Side-chain substitutions in a nanobody designed against a putative isochorismatase

The starting design was a 116-residue nanobody, modelled against a largely helical face of a putative isochorismatase from Corynebacterium. The target sequence may represent a single domain of that protein.

Target sequence: MEPITEDQLRGCVAETMKMEPAEIEVSEELYDQGMNSLQLVTVLTWLQEKGYDVSFADLAEDTRLTAWIELLDI

Starting nanobody: QVQLVESGGGLVQPGGRLRLSCAASGFTSPIDPVQWYRQSPGTERELVAAILLRGDSADYGDSVKGRFTISRDNAKTTVYLEMNSLKPEDTATYYCSAHTGSTEYWGRGTQVTVSS

Predicted complex (target, then binder):
């Protein structure tokens, strides 16, 4: 397994939400920034393809990038 | 044995409609979310719709928004994709996918062909 970086995660989220990476507030819930369930599934699928053992519920419990960075240990 | 089985695909004329079903069986833990993907030969798989069974909320890809509706039965063992105003570009194999825990399960797919 090759670990992802914070920049790669931020880039994936930005591309998925059709935002610039700099527009993302890392300490605010992505749900409050307009993420929907289809977009969350897209990011989840990407993470699982990278080898991360995470569930939809894990990501949905706290949708802040800072929380995901901690969850993924990156 | 865990199983997702898609049905309802077929040949339909442009402007037509189809209703796809995804029947889930053998799951010992609740599934959530459930989604539909489609793929044509030589293209990347496209996520077209997702439903959160717990909250009963649904979201759609831009290419199908307003034409497709994802729904489920009361027992939450069957998820549907109602496809209206079908176009030739909707031609694809449609796959159902469901999550339980950190595992994603896939059906074998059902073919939808939109042609005159």
């Amino acid at each position: 397994m090759e670990p992802i970086t914070e920049d790669q995660l931020r880039g994936c989220v930005a591309e998925t939400m059709k935002m610039e990476p700099a527009e993302i507030e890392v300490s605010e819930e992505l749900y409050d920034q307009g993420m929907n369930s289809l977009q969350l599934v897209t990011v989840l699928t990407w993470l699982q393809e990278k080898g991360y053992d995470v569930s939809f519920a894990d990501l949905a419990e706290d949708t802040r990038l800072t929380a995901w960075i901690e969850l993924l240990d990156i | 044995q865990v199983q997702l089985v898609e049905s309802g695909g077929g040949l339909v004329q442009p402007g037509g409609r189809l209703r796809l079903s995804c029947a889930a069986s053998g799951f010992t833990s609740p599934i959530d979310p459930v989604q539909w993907y489609r793929q044509s030969p030589g293209t990347e798989r496209e996520l077209v719709a997702a439903i959160l069974l717990r909250g009963d909320s649904a979201d759609y890809g831009d290419s199908v928004k307003g034409r497709f509706t994802i729904s489920r039965d009361n027992a939450k063992t069957t998820v549907y994709l109602e496809m209206n105003s079908l176009k030739p570009e909707d031609t694809a194999t449609y796959y159902c996918s469901a999550h339980t825990g950190s595992t994603e399960y896939w059906g074998r797919g059902t073919q939808v062909t939109v042609s005159s």

Residues are numbered sequentially along each chain, without an antibody numbering scheme. All structures were computed, and every statement about binding rests on a prediction rather than a measurement.

The binder's P33, in CDR1, and L52, in CDR2, both lay against target F56, with L52 also touching target S37. Binder D59 rested on target N36 and L38 and hydrogen-bonded to the backbone and side chain of target S37. From the framework, L47 covered target L38 and V41, and D62 formed a salt bridge with target K18. In CDR3, H99 met target L44, while S102 lay along target D53, V54 and S55, hydrogen-bonding to D53 and, through its own backbone, to target Q48. Each new design was made by substitutions in the best binder so far, called the template, and compared with it.

The first design, P33Y + L52W + D59K + H99L, showed a large decrease in predicted affinity. It could not be placed reliably on the target, so its contacts were unknown. Two large aromatics may have crowded target F56, and lysine cannot accept hydrogen bonds from target S37 as aspartate can, but the four effects could not be separated.

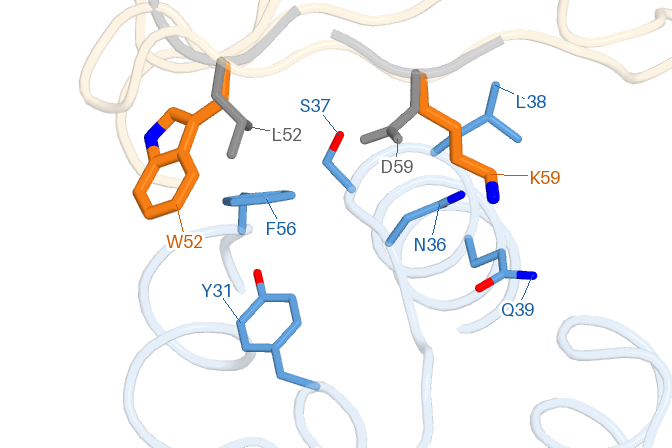
D59K and L52W laid onto the template's pose near target S37, L38 and F56, with old side chains in gray, new ones in orange and target residues in blue. In every panel, a dashed line is a polar contact in that particular model; some don't hold up in repeat predictions, and the text doesn't count them.

L52Y + D59F + G101L + S102N was computed to be strongly unfavorable, and no dependable binding mode emerged. Phenylalanine offered no polar group to target S37. Binder G101 had only grazed target S55 and F56, and leucine there would have demanded more room and restricted the loop's backbone.

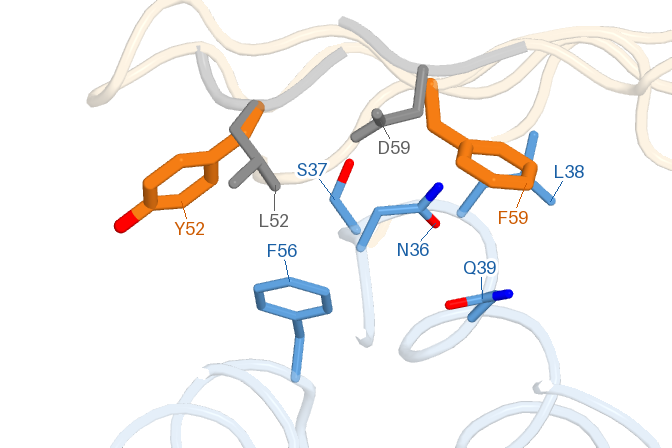
D59F and L52Y superimposed on the template's pose, beside target N36, S37 and F56.

With D59H + H99F + G101L + S102Y, predicted affinity decreased sharply. The binder's position became uncertain, leaving only the old contacts as a guide. The design altered the partner of target S37 and enlarged three CDR3 residues facing target L44 and the stretch from D53 to F56, so trouble in either region was plausible.

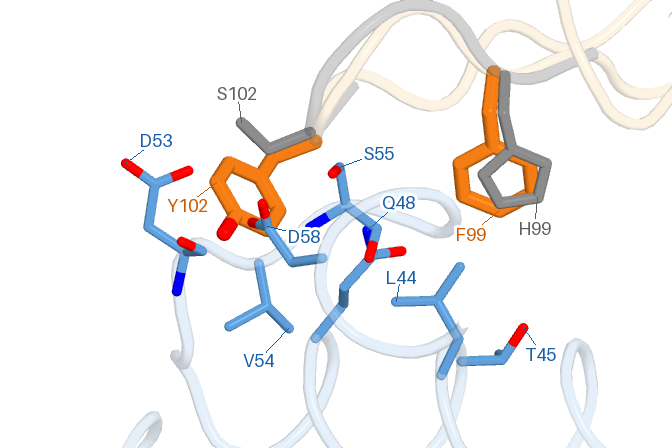
S102Y and H99F overlaid on the template's pose, near target L44, Q48 and D53.

The predicted effect of P33V + L52N + D59H + S102D was strongly negative, and the model settled on no trustworthy arrangement. Asparagine replaced a hydrophobic neighbor of target F56, and the new aspartate would have faced the like charge of target D53. As in each preceding variant, the carboxylate beside target S37 was also gone.

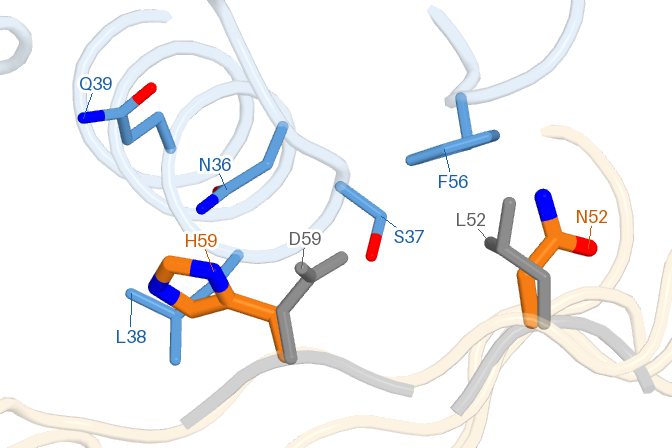
D59H and L52N placed on the template's pose, with target S37, L38 and F56.

L52T + D59T brought a large decrease in predicted affinity and yielded no credible complex. Threonine can form hydrogen bonds, but its short, neutral side chain might not have engaged both the backbone and the hydroxyl of target S37. At binder position 52 it also offered less nonpolar surface to target F56.

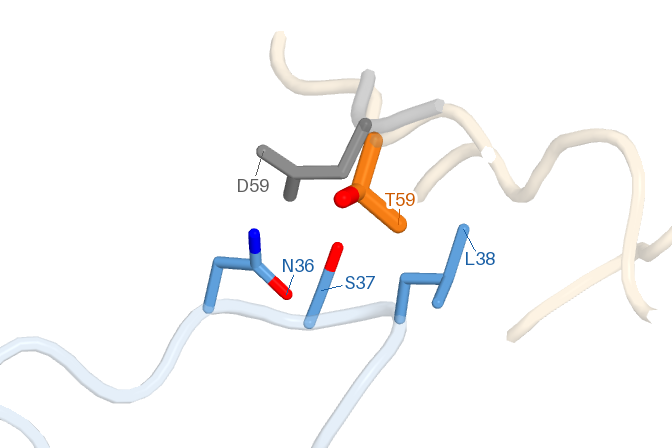
D59T laid onto the template's pose next to target N36, S37 and L38.

P33V + L52V + L53M + S57R brought a large increase in predicted affinity. Binder V33 kept the proline's contact with target F56 and also reached V41. The smaller V52 left target S37 but stayed on F56, which binder D32 now touched as well. Where serine had made no lasting contact, binder R57 lay against target Y31 and hydrogen-bonded to the backbone of target M35, a suitable role for a long side chain tipped with donors. Binder M53, like the leucine before it, had no regular partner. Fuller hydrophobic packing and the arginine's reach probably helped, though neither was isolated. This design became the template.

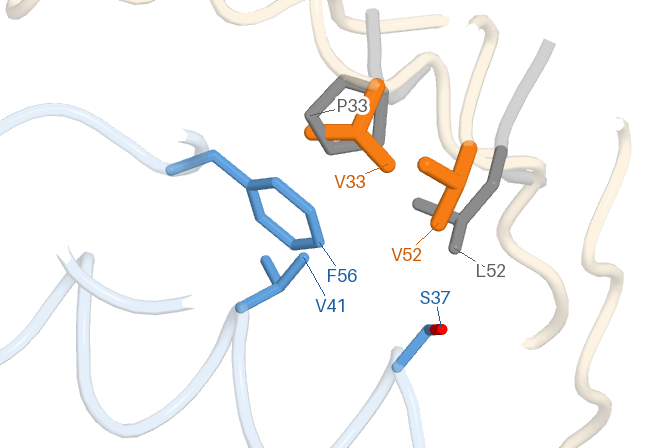
P33V and L52V with target S37, V41 and F56.

On that template, D59T + G101L was computed to be highly unfavorable, with no reliable placement of the binder. Threonine again replaced the aspartate bonded to target S37, while leucine added bulk where glycine had skimmed target V54, S55 and F56. Both substitutions had appeared in earlier unfavorable designs, and either could have been responsible.

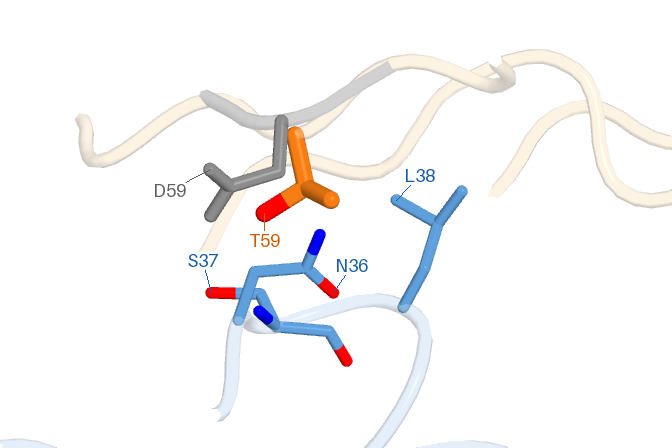
D59T superimposed on the template's pose, facing target N36, S37 and L38.

Predicted affinity decreased greatly with R57Q + D59S, and the new contacts could not be established. Both replacements were polar, but shorter and uncharged. They probably served less well where the arginine had met target Y31 and M35 and the aspartate had met target N36 and S37.

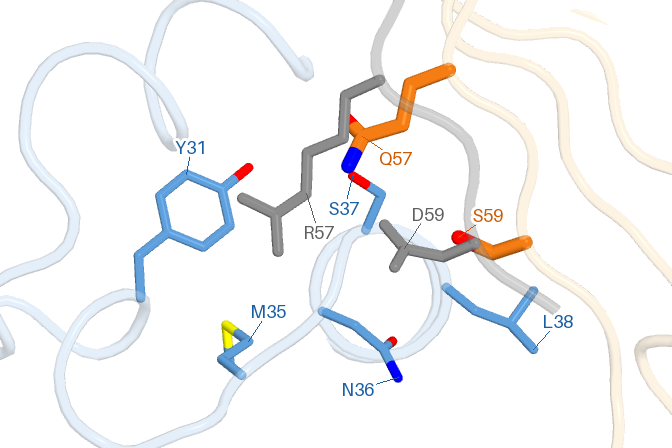
D59S and R57Q with target Y31, M35, N36 and S37.

For D59G + G101R, the predicted effect was large and negative, and the binding geometry was left in doubt. Glycine had no side chain with which to hold target S37, and arginine may have been too large for a CDR3 position that passed close to the target surface.

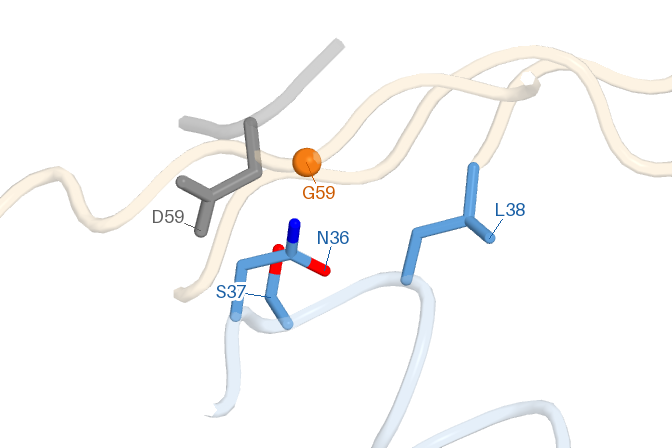
D59G beside target N36, S37 and L38.

V33A + D59E + G101H + S102V decreased predicted affinity steeply and gave no convincing pose. Glutamate preserved the charge at binder position 59, although its extra methylene could have misaligned the bonds to target S37. This was no clean test of length, however: alanine offered less surface to target V41 and F56, histidine replaced the loop's glycine, and valine lacked a hydroxyl for target D53.

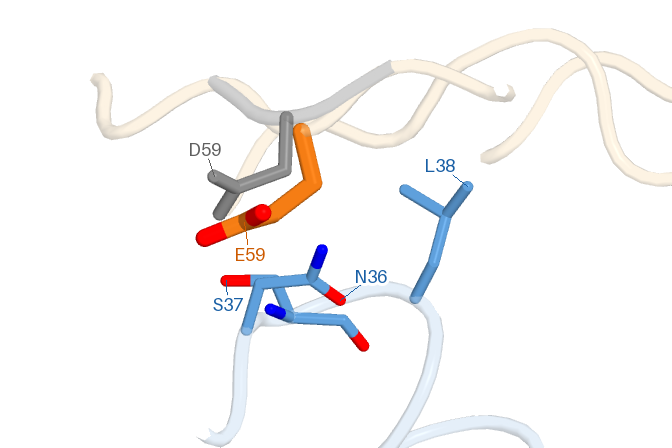
D59E overlaid on the template's pose, with target N36, S37 and L38.

The design A50F + R57D + D59L + S102V was computed to be very unfavorable, and its orientation on the target was unresolved. It removed three side chains that had hydrogen-bonded to target M35, S37 and D53. It also put a phenyl ring where a small alanine already touched target L38, possibly overfilling that space.

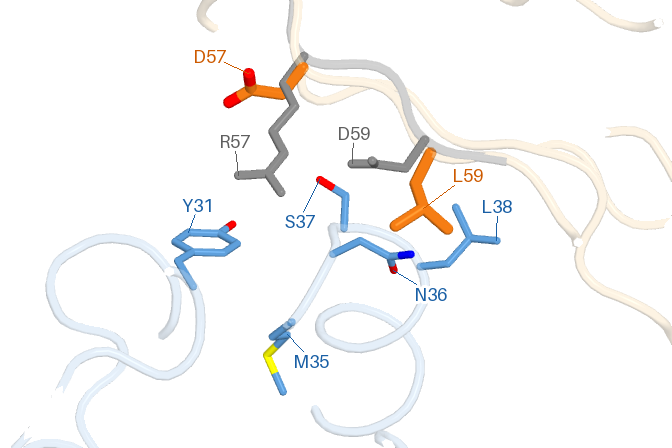
R57D and D59L placed on the template's pose, near target Y31, M35 and S37.

The design H99F + S102T was computed to be favorable. Binder F99 rested on target L44 as histidine had, presumably presenting a better nonpolar match for the leucine. Binder T102 preserved the serine's hydrogen bonds to target Q48 and D53 and its packing against D53 and V54, and also touched target S55. Unlike the residues tried there earlier, threonine kept the hydroxyl in place and added only a methyl group. Both substitutions entered the template.

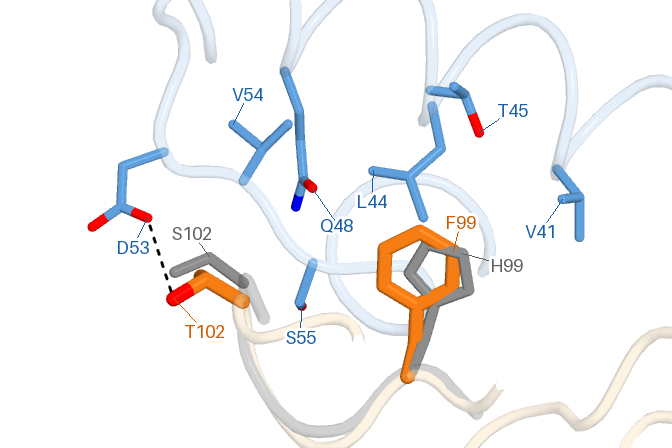
S102T and H99F among target L44, Q48, D53, V54 and S55.

F99G + G101N had a strongly negative predicted effect. Even with binder D59 intact, the complex could not be modelled with confidence. Removing the ring would have uncovered target L44, and exchanging one glycine position for another may have changed the shape of CDR3.

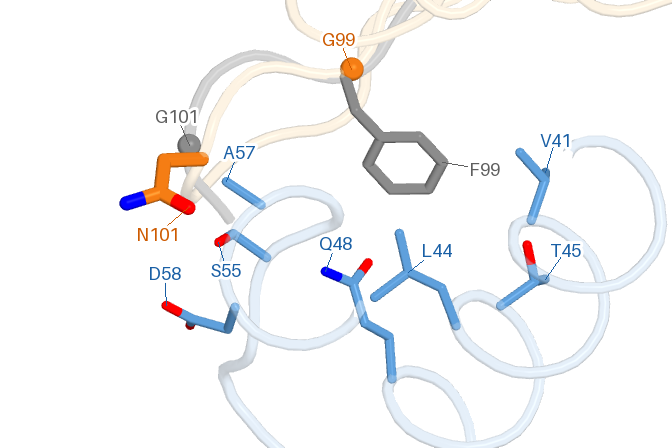
F99G and G101N laid onto the template's pose, near target L44, Q48 and S55.

R54S + G55T left predicted affinity essentially unchanged. Neither CDR2 position engaged the target consistently before or after substitution, which probably explained the tolerance. The template was kept as it was.

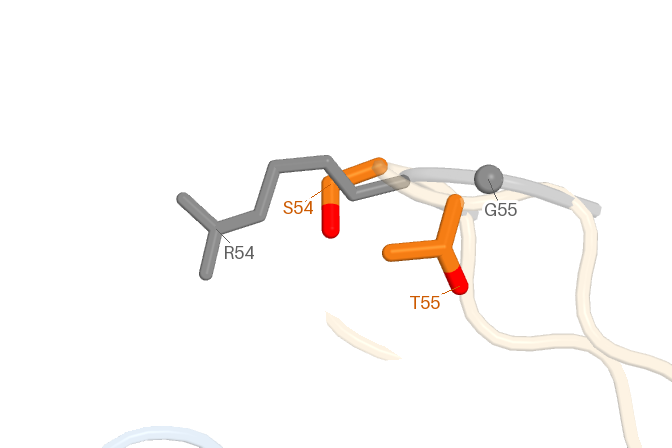
R54S and G55T, with no target residue close enough to be drawn.

With T100A + E104R, predicted affinity increased. Binder R104 formed a hydrogen bond to target T45, whereas the shorter glutamate had found no stable partner. Binder position 100 had no persistent contact in either form. Elsewhere, binder F99 gained contact with target Q48, while the packing of binder A50 on target L38 and the salt bridge from binder D62 to target K18 disappeared. The gains around CDR3 apparently outweighed those losses, and the pair was carried forward.

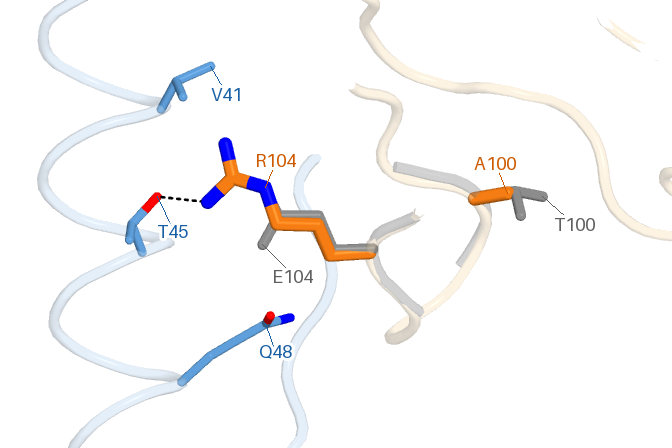
E104R and T100A with target V41, T45 and Q48.

F99D + R104G produced a large decrease in predicted affinity. Where phenylalanine had covered target L44 and Q48, aspartate only brushed them and target V41. Glycine gave up the hydrogen bond to target T45, and binder T102, though unchanged, lost its bond to target D53. A small, charged residue seemed poorly suited to this partly hydrophobic surface, but the missing arginine may have contributed too.

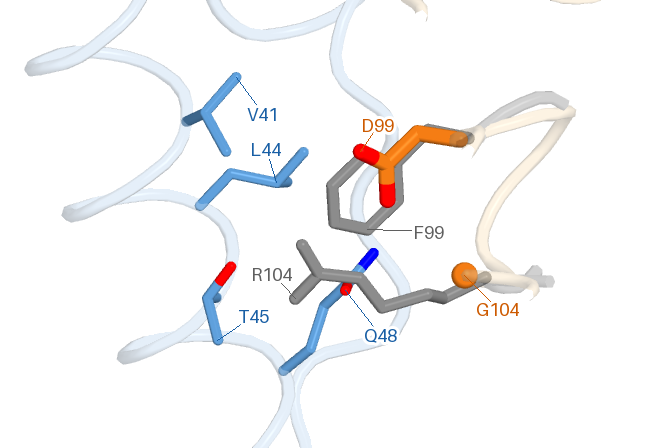
F99D and R104G facing target V41, L44, T45 and Q48.

The predicted effect of F99H + T102S, which restored two starting residues, was negative. Histidine still met target L44 but no longer Q48. Serine retained both hydrogen bonds and its contact with target D53, yet lost V54 and S55. Because those bonds survived, the advantage of phenylalanine and threonine as a pair probably lay in packing.

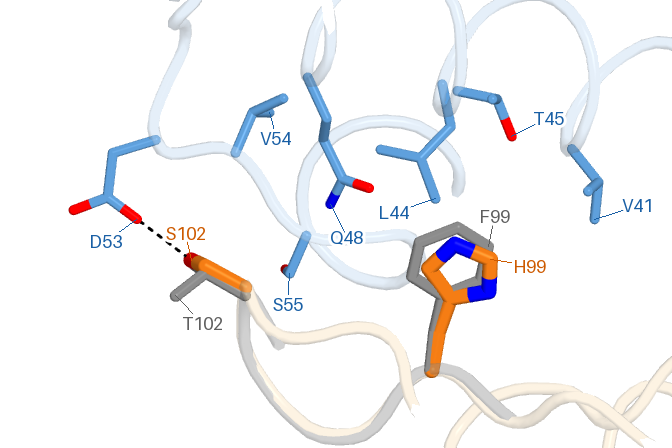
T102S and F99H alongside target L44, Q48, D53, V54 and S55.

R54S + A58G was computed to be about neutral. Neither position held a lasting contact before or after. Binder A50 regained target L38 and binder D62 its salt bridge with target K18, while binder R57 let go of target Y31 and M35. These shifts may have offset one another, and the substitutions were not retained.

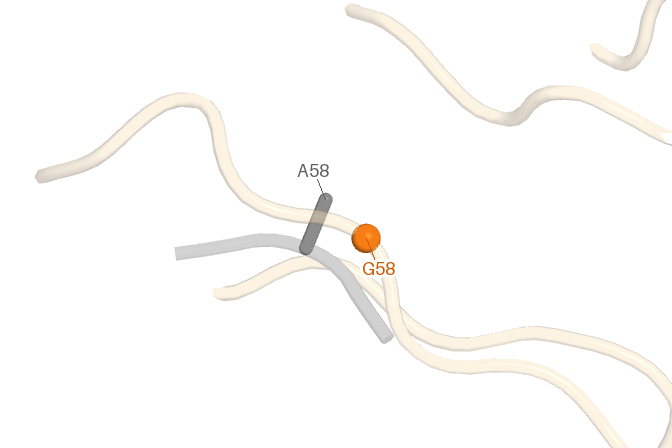
A58G, with no target residue near enough to appear.

The best design overall therefore carried P33V + L52V + L53M + S57R + H99F + T100A + S102T + E104R. Its predicted affinity was far above that of the starting design, and its interface was modelled with confidence.

Final nanobody: QVQLVESGGGLVQPGGRLRLSCAASGFTSPIDVVQWYRQSPGTERELVAAIVMRGDRADYGDSVKGRFTISRDNAKTTVYLEMNSLKPEDTATYYCSAFAGTTRYWGRGTQVTVSS

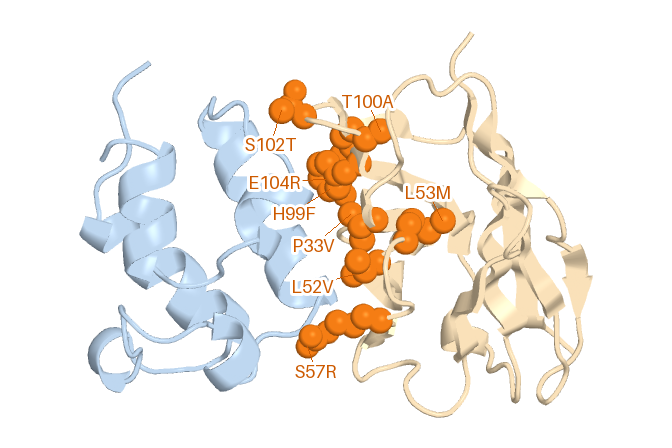
The whole final complex, with the target in pale blue, the binder in pale orange and side chains that differ from the start as orange spheres.

Taken together, the predictions favored a binder with a hydrophobic center bordered by hydrogen bonds. Compact valines at binder positions 33 and 52, joined by D32, met target F56, while binder V33, Q35 and L47 shared target V41 and L47 also covered target L38. A nonpolar ring at binder position 99 suited target L44 and Q48. Around this center, the favored binder residues were aspartate at 59 for target S37, a small hydroxyl-bearing residue at 102, preferably threonine, for target D53, and long donors, arginines at 57 and 104, for the target's M35 backbone and T45. Binder positions 53, 54, 55 and 58 tolerated the changes tried, and the salt bridge to target K18 appeared dispensable.

The predictions argued most consistently against replacing binder D59 or giving G101 a side chain, since every design that did either was computed to be far less favorable. They also disfavored designs with large aromatics at binder positions 33, 50 or 52, with glycine or aspartate at 99, or without the small hydroxyl-bearing side chain at 102. Because substitutions always came in groups, each of these preferences remained an inference from combinations.